# Side-chain changes in a minibinder for a GntR-type protein

The target was an HTH gntR-type domain-containing protein from Alphaproteobacteria.

Target sequence: MESDTDKTQAESAAAEIRTLILNGAFLPGQPLRQEALSDQLSISRTPLRHALQELAGEGLVEATGYKGARVAKPDQRMVDDLFDMRLLLEPLALQSAFGHHTKLDFAVAEMALDAAEAEREPAKLSKLNWDFHYALYRPSNRQTLLRTIEQLNKASALAEVIASSIVVRPEKSADEHRKLLQACRNEDEAGAIAILSEHLRLAYHDVRKGK

Starting binder, 94 residues: DFDLDDIDFSDVDFDKPAPFLKDGKLYVTADGLRLIFALKDGKITLIGLQSAYDPLLIVKSDSSKEVSVKDIYDYLGGKFFKSEDALAAFIASA

The predicted pose of the binder on its target:
């Protein structure tokens, strides 16, 4: 029987491992040995196993036989699938959110962008990027859609970090995000959808071309 | 294959399960994100974000926008408070 404390520790361990993967401390394809991780994270095997299962569901970890795991290694077909789905689903979520945005939604989005301009750590930049987009999609109140988009973004994060589109790219991505926010504030639905779609296509192009 | 006797649950405490008031601030958590509001001169201002799964990620802004009780109530989606008035009363108890 699993306790509530086990679930909390598993979520915390998943977050810590995700950070290590996205910051490059764990490399694509690297084996993830449970004994070593248990020692490194000072966590027991049960919550660690659940953390690895969560990360596998997110696409950051791959199972390798019985109880083996490794950091995912993004390939071309996986990248194509993820971005094909994102290009369909994220504009749908944004469209569904239009007419329901509040000042708080925009404040959260803007705060995430401001923080991202000062941040250099890839894992934190990836989280802030999601926080920005989620703030704009959240008013759709389409929970299954939002959860699906979140999983696609988590699965895409490693490929995007490898392409260096978040860390070393010029501030072009920040400009795209601010234009998107402004279009949402101006109640310009068609403009916001166009900006979002082009932003996603540019991210996809960077990931494909860079690897 | 796991040894369950080795489970260590220490030092994982991220449970601020309900909105709370502290030192002139309102703290709420939704969707893995903690929002921090300053309560001053009858105004409510979003001043910070904290990730529920990465407590070291704290965002602060001196130029944060003023928001209404309704904005926060709607953001919470009816969780924790029966009405906008109930949230307003909670904030006023600060």
């Amino acid at each position: 029987m699993e306790s509530d404390t086990d679930k909390t520790q598993a979520e915390s361990a998943a977050a810590e491992i995700r950070t290590l993967i996205l910051n490059g401390a764990f490399l694509p394809g690297q084996p993830l040995r449970q004994e070593a991780l248990s020692d490194q994270l000072s966590i027991s095997r049960t919550p660690l196993r659940h953390a690895l299962q969560e990360l596998a569901g997110e696409g950051l970890v791959e199972a390798t036989g019985y109880k083996g795991a490794r950091v995912a290694k993004p390939d071309q077909r996986m990248v194509d699938d993820l971005f094909d789905m994102r290009l369909l689903l994220e504009p749908l979520a944004l469209q569904s959110a239009f007419g329901h945005h509040t000042k708080l939604d925009f404040a959260v989005a803007e705060m995430a962008l401001d923080a991202a301009e000062a941040e250099r750590e890839p894992a934190k930049l990836s989280k802030l990027n999601w926080d920005f987009h989620y703030a704009l999609y959240r008013p759709s109140n389409r929970q299954t859609l939002l959860r699906t988009i979140e999983q696609l973004n988590k699965a895409s994060a490693l490929a995007e970090v490898i392409a260096s589109s978040i860390v070393v790219r010029p501030e072009k991505s920040a400009d795209e995000h601010r234009k998107l926010l402004q279009a949402c504030r101006n109640e310009d639905e068609a403009g916001a959808i166009a900006i979002l779609s082009e932003h996603l296509r540019l991210a996809y192009h960077d990931v494909r071309k860079g690897k | 294959d796991f040894d369950l006797d080795d489970i260590d649950f220490s030092d994982v405490d991220f449970d601020k399960p309900a909105p709370f008031l502290k030192d002139g601030k309102l703290y709420v958590t939704a969707d893995g994100l903690r929002l921090i509001f300053a309560l001053k001169d009858g105004k409510i201002t979003l001043i910070g974000l904290q990730s529920a799964y990465d407590p070291l990620l704290i965002v602060k802004s001196d130029s944060s926008k003023e928001v209404s009780v309704k904005d926060i109530y709607d953001y919470l989606g009816g969780k924790f408070f029966k009405s906008e008035d109930a949230l307003a009363a909670f904030i006023a108890s600060a």

All structures and binding changes described here were computed predictions, with nothing measured in the lab.

## Design 1: F37->Q

The F37->Q variant, modelled in complex with the target, was seemingly a much weaker binder than the starting design. F37, on the binder's third strand, had rested against the target's L104. With glutamine there, the complex could not be placed with confidence. A polar amide was probably a poor replacement for a large ring beside a leucine, though no reliable pose was available to check this.

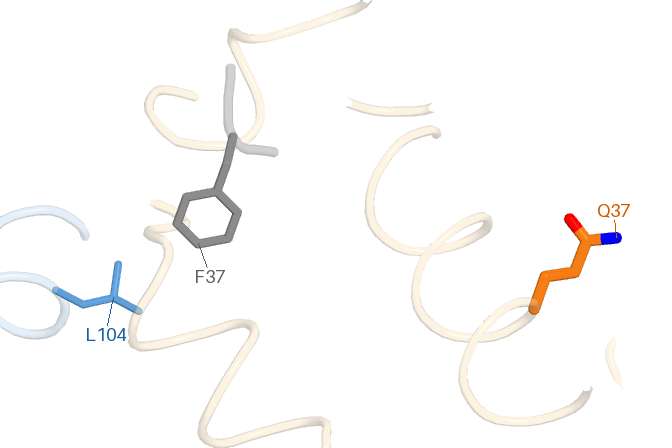
F37->Q near target L104, with the variant laid onto the earlier pose, the old side chain in gray, the new in orange and target residues in blue. In every panel, a dashed line is a polar contact in that particular model; the text follows the consensus of the predictions, so the two can differ.

## Design 2: L57->Y

Of the starting design and the L57->Y variant, the better predicted binder was the variant. On the fifth strand, L57 had lain against target K127 and L128. Tyrosine kept the L128 contact, while the binder's Y53 gained a hydrogen bond to target E11. A ring with a polar tip may suit a spot where leucine adjoins charged residues, but the benefit could also have been indirect. This became the working design.

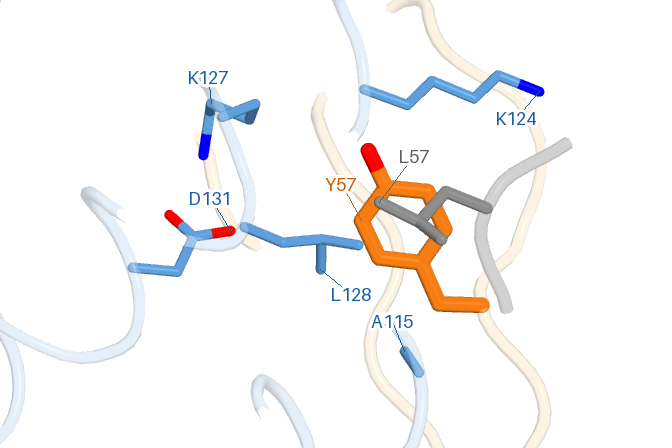
L57->Y near target K124, K127, L128 and D131, with the old binder laid onto the new pose.

## Design 3: G48->Q

G48->Q in the binder was expected to leave affinity about the same. Glycine and glutamine alike only grazed target M111 from the fourth strand. The binder's Y57 picked up a hydrogen bond to target D131, and the backbone of I58 one to target K124, while Y53 lost its bond to target E11. These changes may have cancelled out. The substitution was not kept.

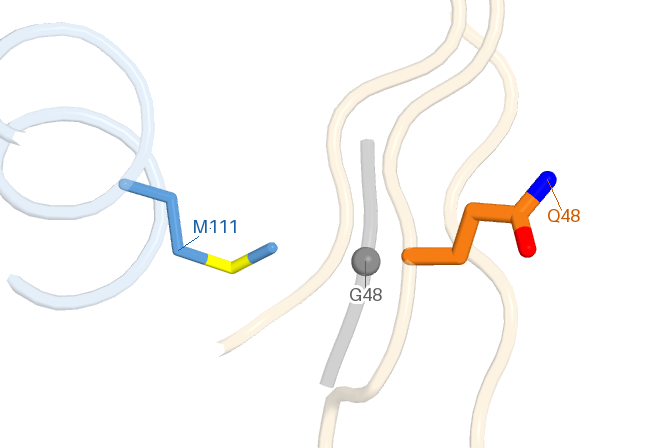
G48->Q beside target M111.

## Design 4: L49->I + K65->I

Scoring L49->I + K65->I against the target gave a large predicted loss in affinity. Isoleucine at 49, on the fourth strand, still met target V108 and M111. In a binder loop, however, K65 had lain across target A107 and M111 and formed salt bridges with E110 and D114. Isoleucine retained only A107. The binder's L35 and L46 also lost some packing. The missing charge was a plausible cause, but either substitution could have contributed.

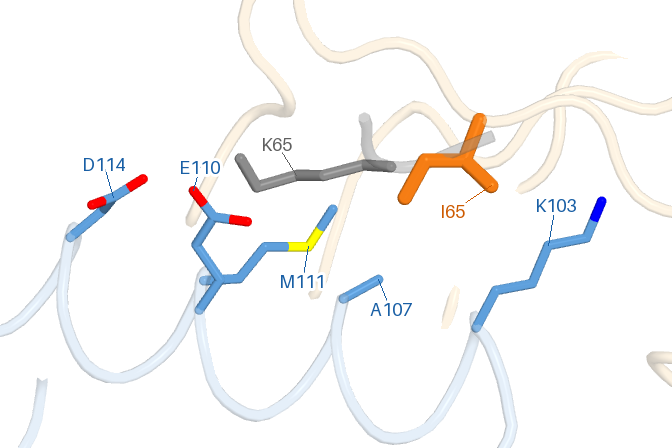
K65->I among target K103, A107, E110, M111 and D114.

## Design 5: Y75->Q

In the model, the Y75->Q variant appeared to bind far more weakly than the working design. From the binder's first helix, Y75 had packed against target L104 and R138, with a backbone hydrogen bond to R138. Glutamine kept L104 and bonded to target T102, but let go of R138. The binder shifted, and its D31 lost hold of target Y134. The new hydrogen bond apparently could not make up for what tyrosine had provided.

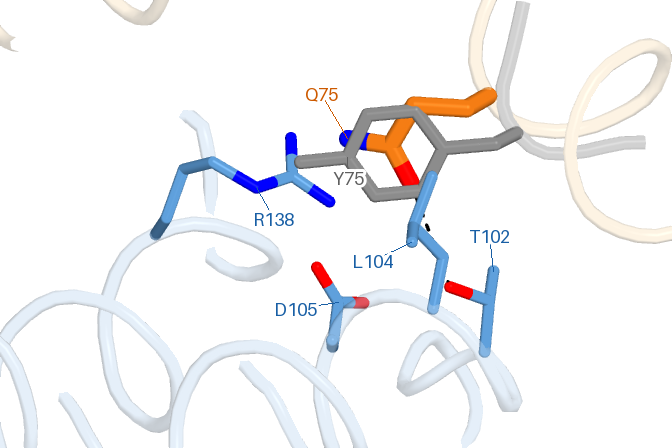
Y75->Q near target T102, L104, D105 and R138, with the old binder laid onto the new pose.

## Design 6: D15->S + D31->I

Between the working design and D15->S + D31->I, the prediction favored the working design by a wide margin. Both positions lay in binder loops. D15 had no lasting target contact, and serine just brushed target K7. D31 had hydrogen-bonded to target Y134 and paired with the positive charge of R138. Isoleucine lost that salt bridge, leaving a backbone bond to Y134 and packing against target Q143 in a shifted pose. Position 31 was the likelier cause, though it was not changed alone.

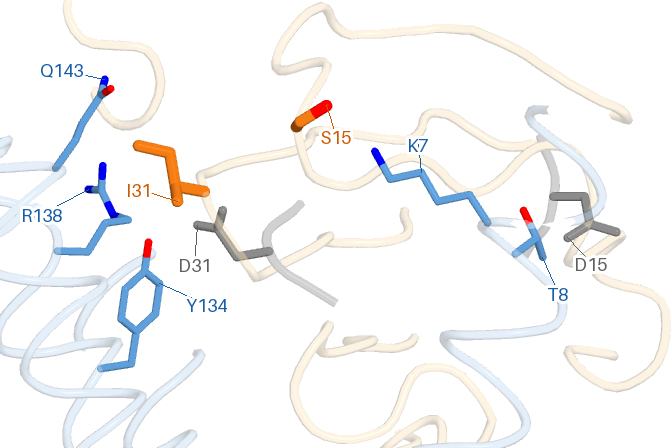
D15->S + D31->I, with target K7, T8, Y134, R138 and Q143.

## Design 7: K65->R

K65->R was expected to lower affinity for the target. Arginine preserved the positive charge, the packing on target A107 and M111, and the salt bridge to D114, but lost the bridge to E110. Charge alone thus seemed insufficient in this loop. Lysine's compact tip may have been better placed to reach E110 than arginine's broad, flat one.

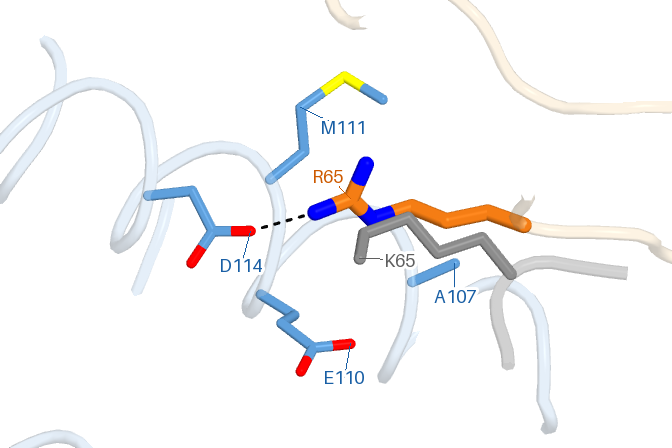
K65->R beside target A107, E110, M111 and D114.

## Design 8: D15->H + S64->D

For D15->H + S64->D, the computed result was a steep drop in affinity. Histidine at 15 came only just within reach of target E11. The binder's loop residue S64 had lightly touched target K103 and E110, whereas aspartate made no lasting contact. Binder Y53 also left target E11 and S12 for R18 and K154. An acid near E110 may have been unwelcome, but such marginal contacts did not clearly explain so large a drop.

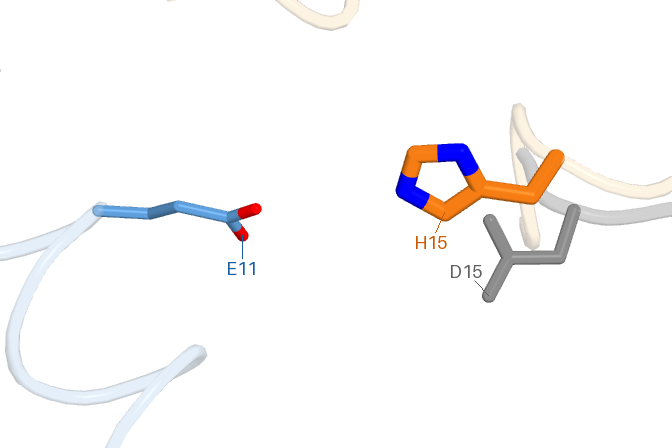
D15->H near target E11, with the old binder laid onto the new pose.

## Design 9: G48->H + V59->L

Modelled with the target, G48->H + V59->L looked like a much weaker binder. Histidine at 48 hardly engaged target M111, just as glycine had. On the fifth strand, V59 had fitted against target M111, D114 and A115. The longer leucine kept A115 and reached target L128, but gave up M111 and D114, and binder Y53 lost its contacts. Valine may have been the better size, although the histidine could not be ruled out.

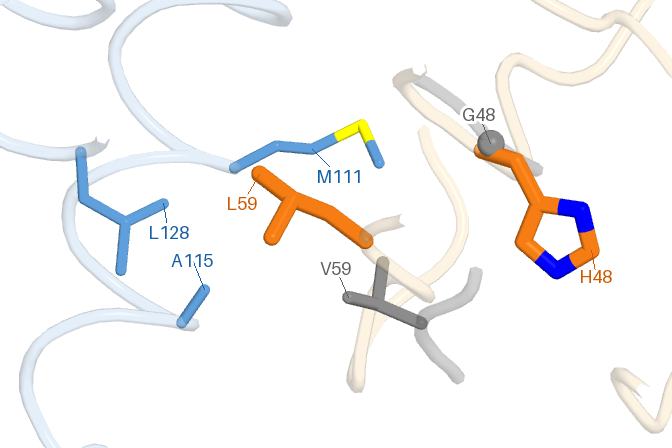
G48->H + V59->L near target M111, A115 and L128, with the old binder laid onto the new pose.

## Design 10: F37->V

Compared with the F37->V variant, the working design was by far the better predicted binder. Valine was nonpolar but no longer made steady contact with target L104, and binder Y53 lost its bond to target E11. Together with the glutamine result, this suggested that position 37 needed both reach and a hydrophobic surface.

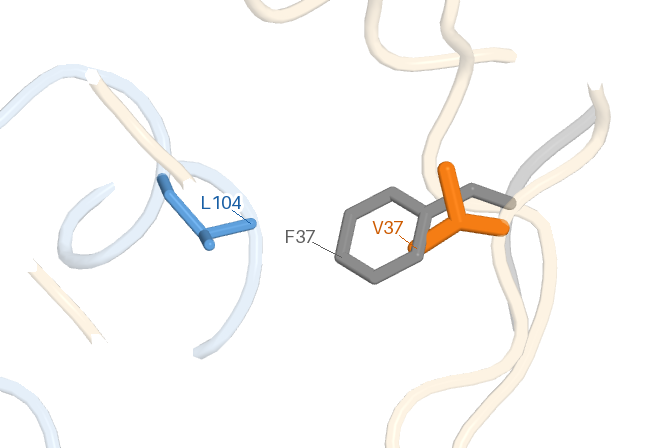
F37->V beside target L104.

## Design 11: E66->P + I72->V

E66->P + I72->V was expected to reduce affinity sharply. The backbone of binder loop residue E66 had hydrogen-bonded to target K103, a bond absent with proline. In the first helix, isoleucine and valine at 72 both only skimmed target L104. The pose moved, and binder D31 exchanged its side-chain hold on target Y134 for a backbone bond. Proline may have distorted the loop, or valine loosened the binder's own packing.

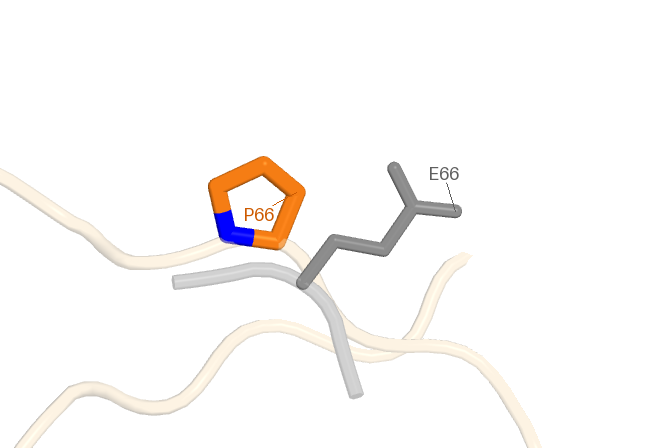
E66->P, with no target residue close enough to be drawn.

## Design 12: D71->S

Variant D71->S, assessed against the target, showed a large predicted loss in affinity. D71, in the first helix, had only slight contact with target T102, K103 and L104, and serine still grazed K103 and L104. Yet the binder moved, again disturbing the contact between its D31 and target Y134. The local contacts did not explain the loss, though a negative charge near K103 might have helped to orient the binder.

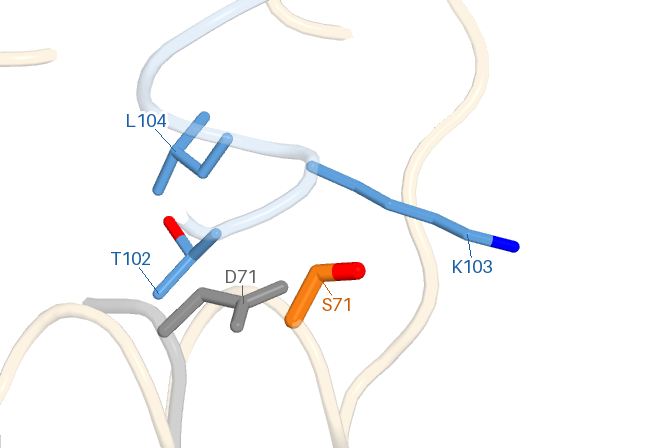
D71->S near target T102, K103 and L104.

## Design 13: G48->A + K65->I

The modelled G48->A + K65->I variant seemed a far weaker binder than the working design. Alanine at 48 stayed at the fringe of target M111. This time isoleucine at 65 packed on both target A107 and M111, but it could not form salt bridges with E110 and D114. Binder L46 also lost target V108. As in design 4, nonpolar packing seemed a poor substitute for lysine's charge, though the accompanying substitution again clouded the comparison.

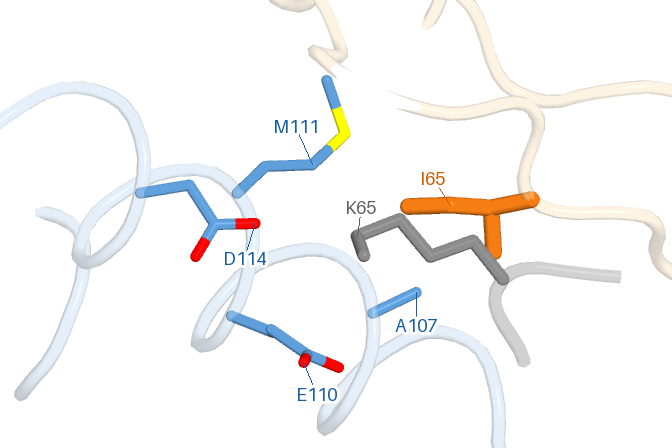
K65->I beside target A107, E110, M111 and D114.

## Design 14: D31->E + L46->V

Of the working design and D31->E + L46->V, the working design was predicted to bind much better. Glutamate at 31 kept the charge and still touched target Y134, but lost the hydrogen bond and the salt bridge to R138. On the fourth strand, L46 had spanned target A107, V108 and M111, while valine reached only M111. One side chain may have been too long and the other too short, and their effects could not be separated.

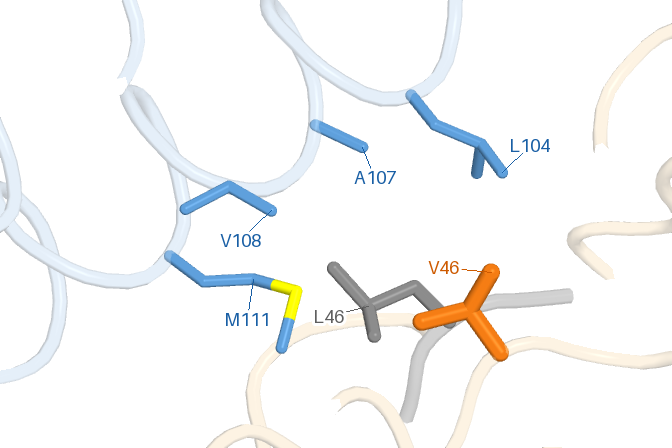
L46->V near target L104, A107, V108 and M111.

## Design 15: G48->V + K65->Q

G48->V + K65->Q was expected to weaken binding greatly. Valine at 48 added no firm contact with target M111. Glutamine at 65, polar but uncharged, kept target A107 while losing M111 and the salt bridges to E110 and D114. This fitted a preference for lysine at 65, although the branched valine might have carried a cost of its own.

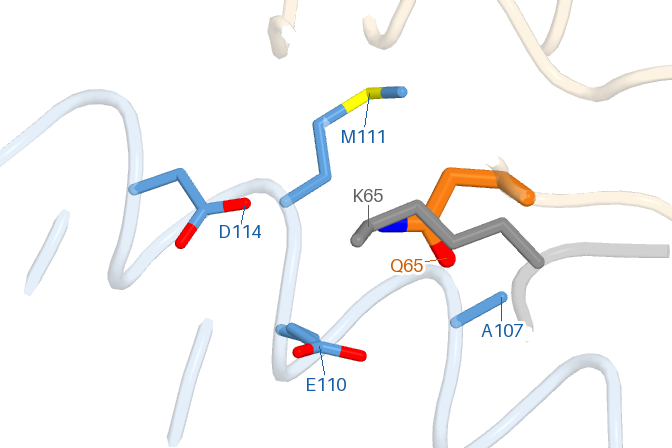
K65->Q beside target A107, E110, M111 and D114.

## Design 16: Y75->F

The computed verdict on Y75->F was a large loss in affinity. Phenylalanine preserved the packing on target L104 and R138 and the backbone bond to R138, so the contacts offered no explanation. Only a hydroxyl had been removed. Since glutamine also fared badly here, both the ring and its hydroxyl may have mattered.

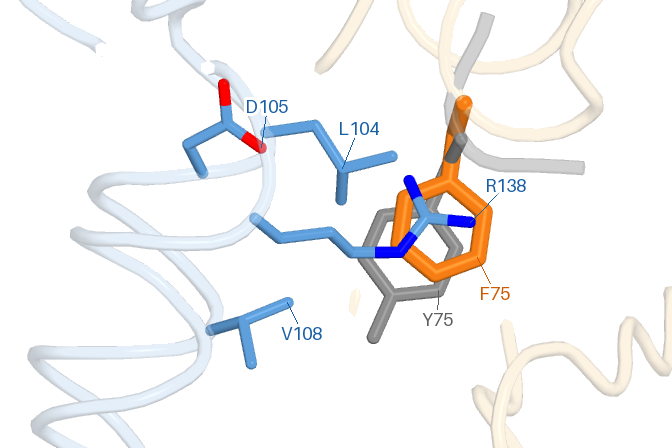
Y75->F near target L104, D105, V108 and R138.

## Design 17: G48->A + Y53->S

Modelled in the complex, G48->A + Y53->S was seemingly a stronger binder than the working design. Alanine at 48 still only grazed target M111. In a binder loop, Y53 had packed on target E11 and S12 and hydrogen-bonded to E11, whereas serine just brushed A15. The neighbouring binder residue D54 now settled against target A15 and E16, despite sharing a negative charge with E16.

The smaller serine may have let this loop sit closer, but neither substitution was tested alone. The predicted gain came even though binder K65 lost its bridge to target D114 and binder E66 its bond to target K103. Both substitutions were kept.

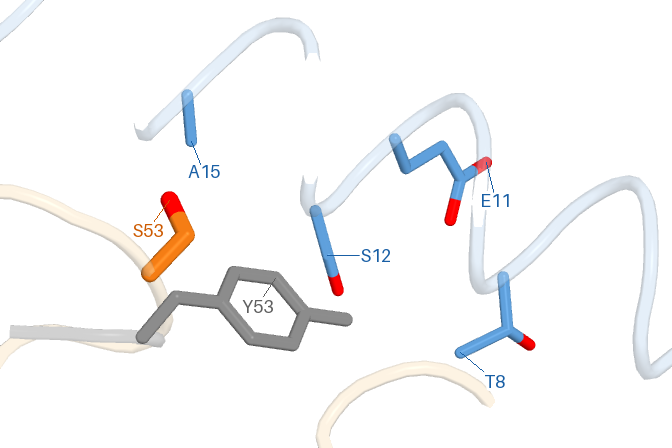
Y53->S near target T8, E11, S12 and A15.

## What this target wants from a binder

The best design overall carried G48->A + Y53->S + L57->Y. It was predicted to bind far better than the starting design, with a confidently modelled interface.

Final binder: DFDLDDIDFSDVDFDKPAPFLKDGKLYVTADGLRLIFALKDGKITLIALQSASDPLYIVKSDSSKEVSVKDIYDYLGGKFFKSEDALAAFIASA

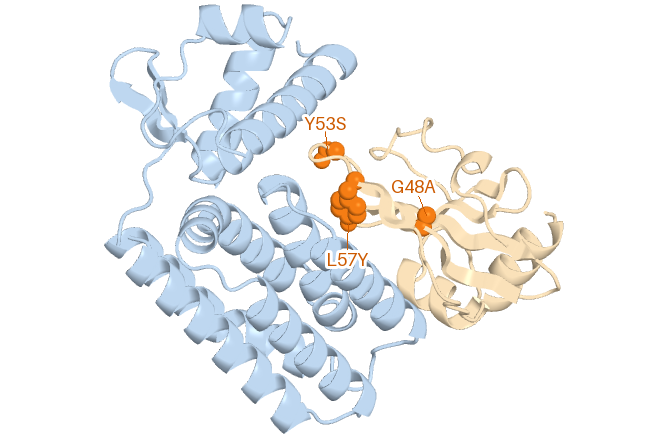
The whole final complex, with the target in pale blue, the binder in pale orange and side chains that differ from the start as orange spheres.

The predictions favored hydrophobic cover over the target's helical patch of L104, A107, V108, M111 and A115, supplied by binder L35, F37, L46, L49, V59 and V67. The clearest case was the large ring at 37. Leucine at 46 and 49 and valine at 59 also seemed worth keeping, on the weaker evidence of paired substitutions.

Around that patch, the predictions favored specific polar side chains on the binder: a short acid at 31 for target Y134 and R138, lysine at 65 for E110, aspartate at 71 near T102, and tyrosine at 75 against L104 and R138. Tyrosine was also preferred at 57, where in the final model it packed on target K127 and L128 and hydrogen-bonded to D131. Serine at 53 was favored together with alanine at 48, so the bond to target E11 appeared dispensable.

The changes to avoid, by these predictions, were shrinking the side chain at 37 or making it polar, and probably removing the charges at 31, 65 and 71. Even close chemical relatives were risky, since K65->R and Y75->F each lowered predicted affinity while keeping most or all of the original contacts.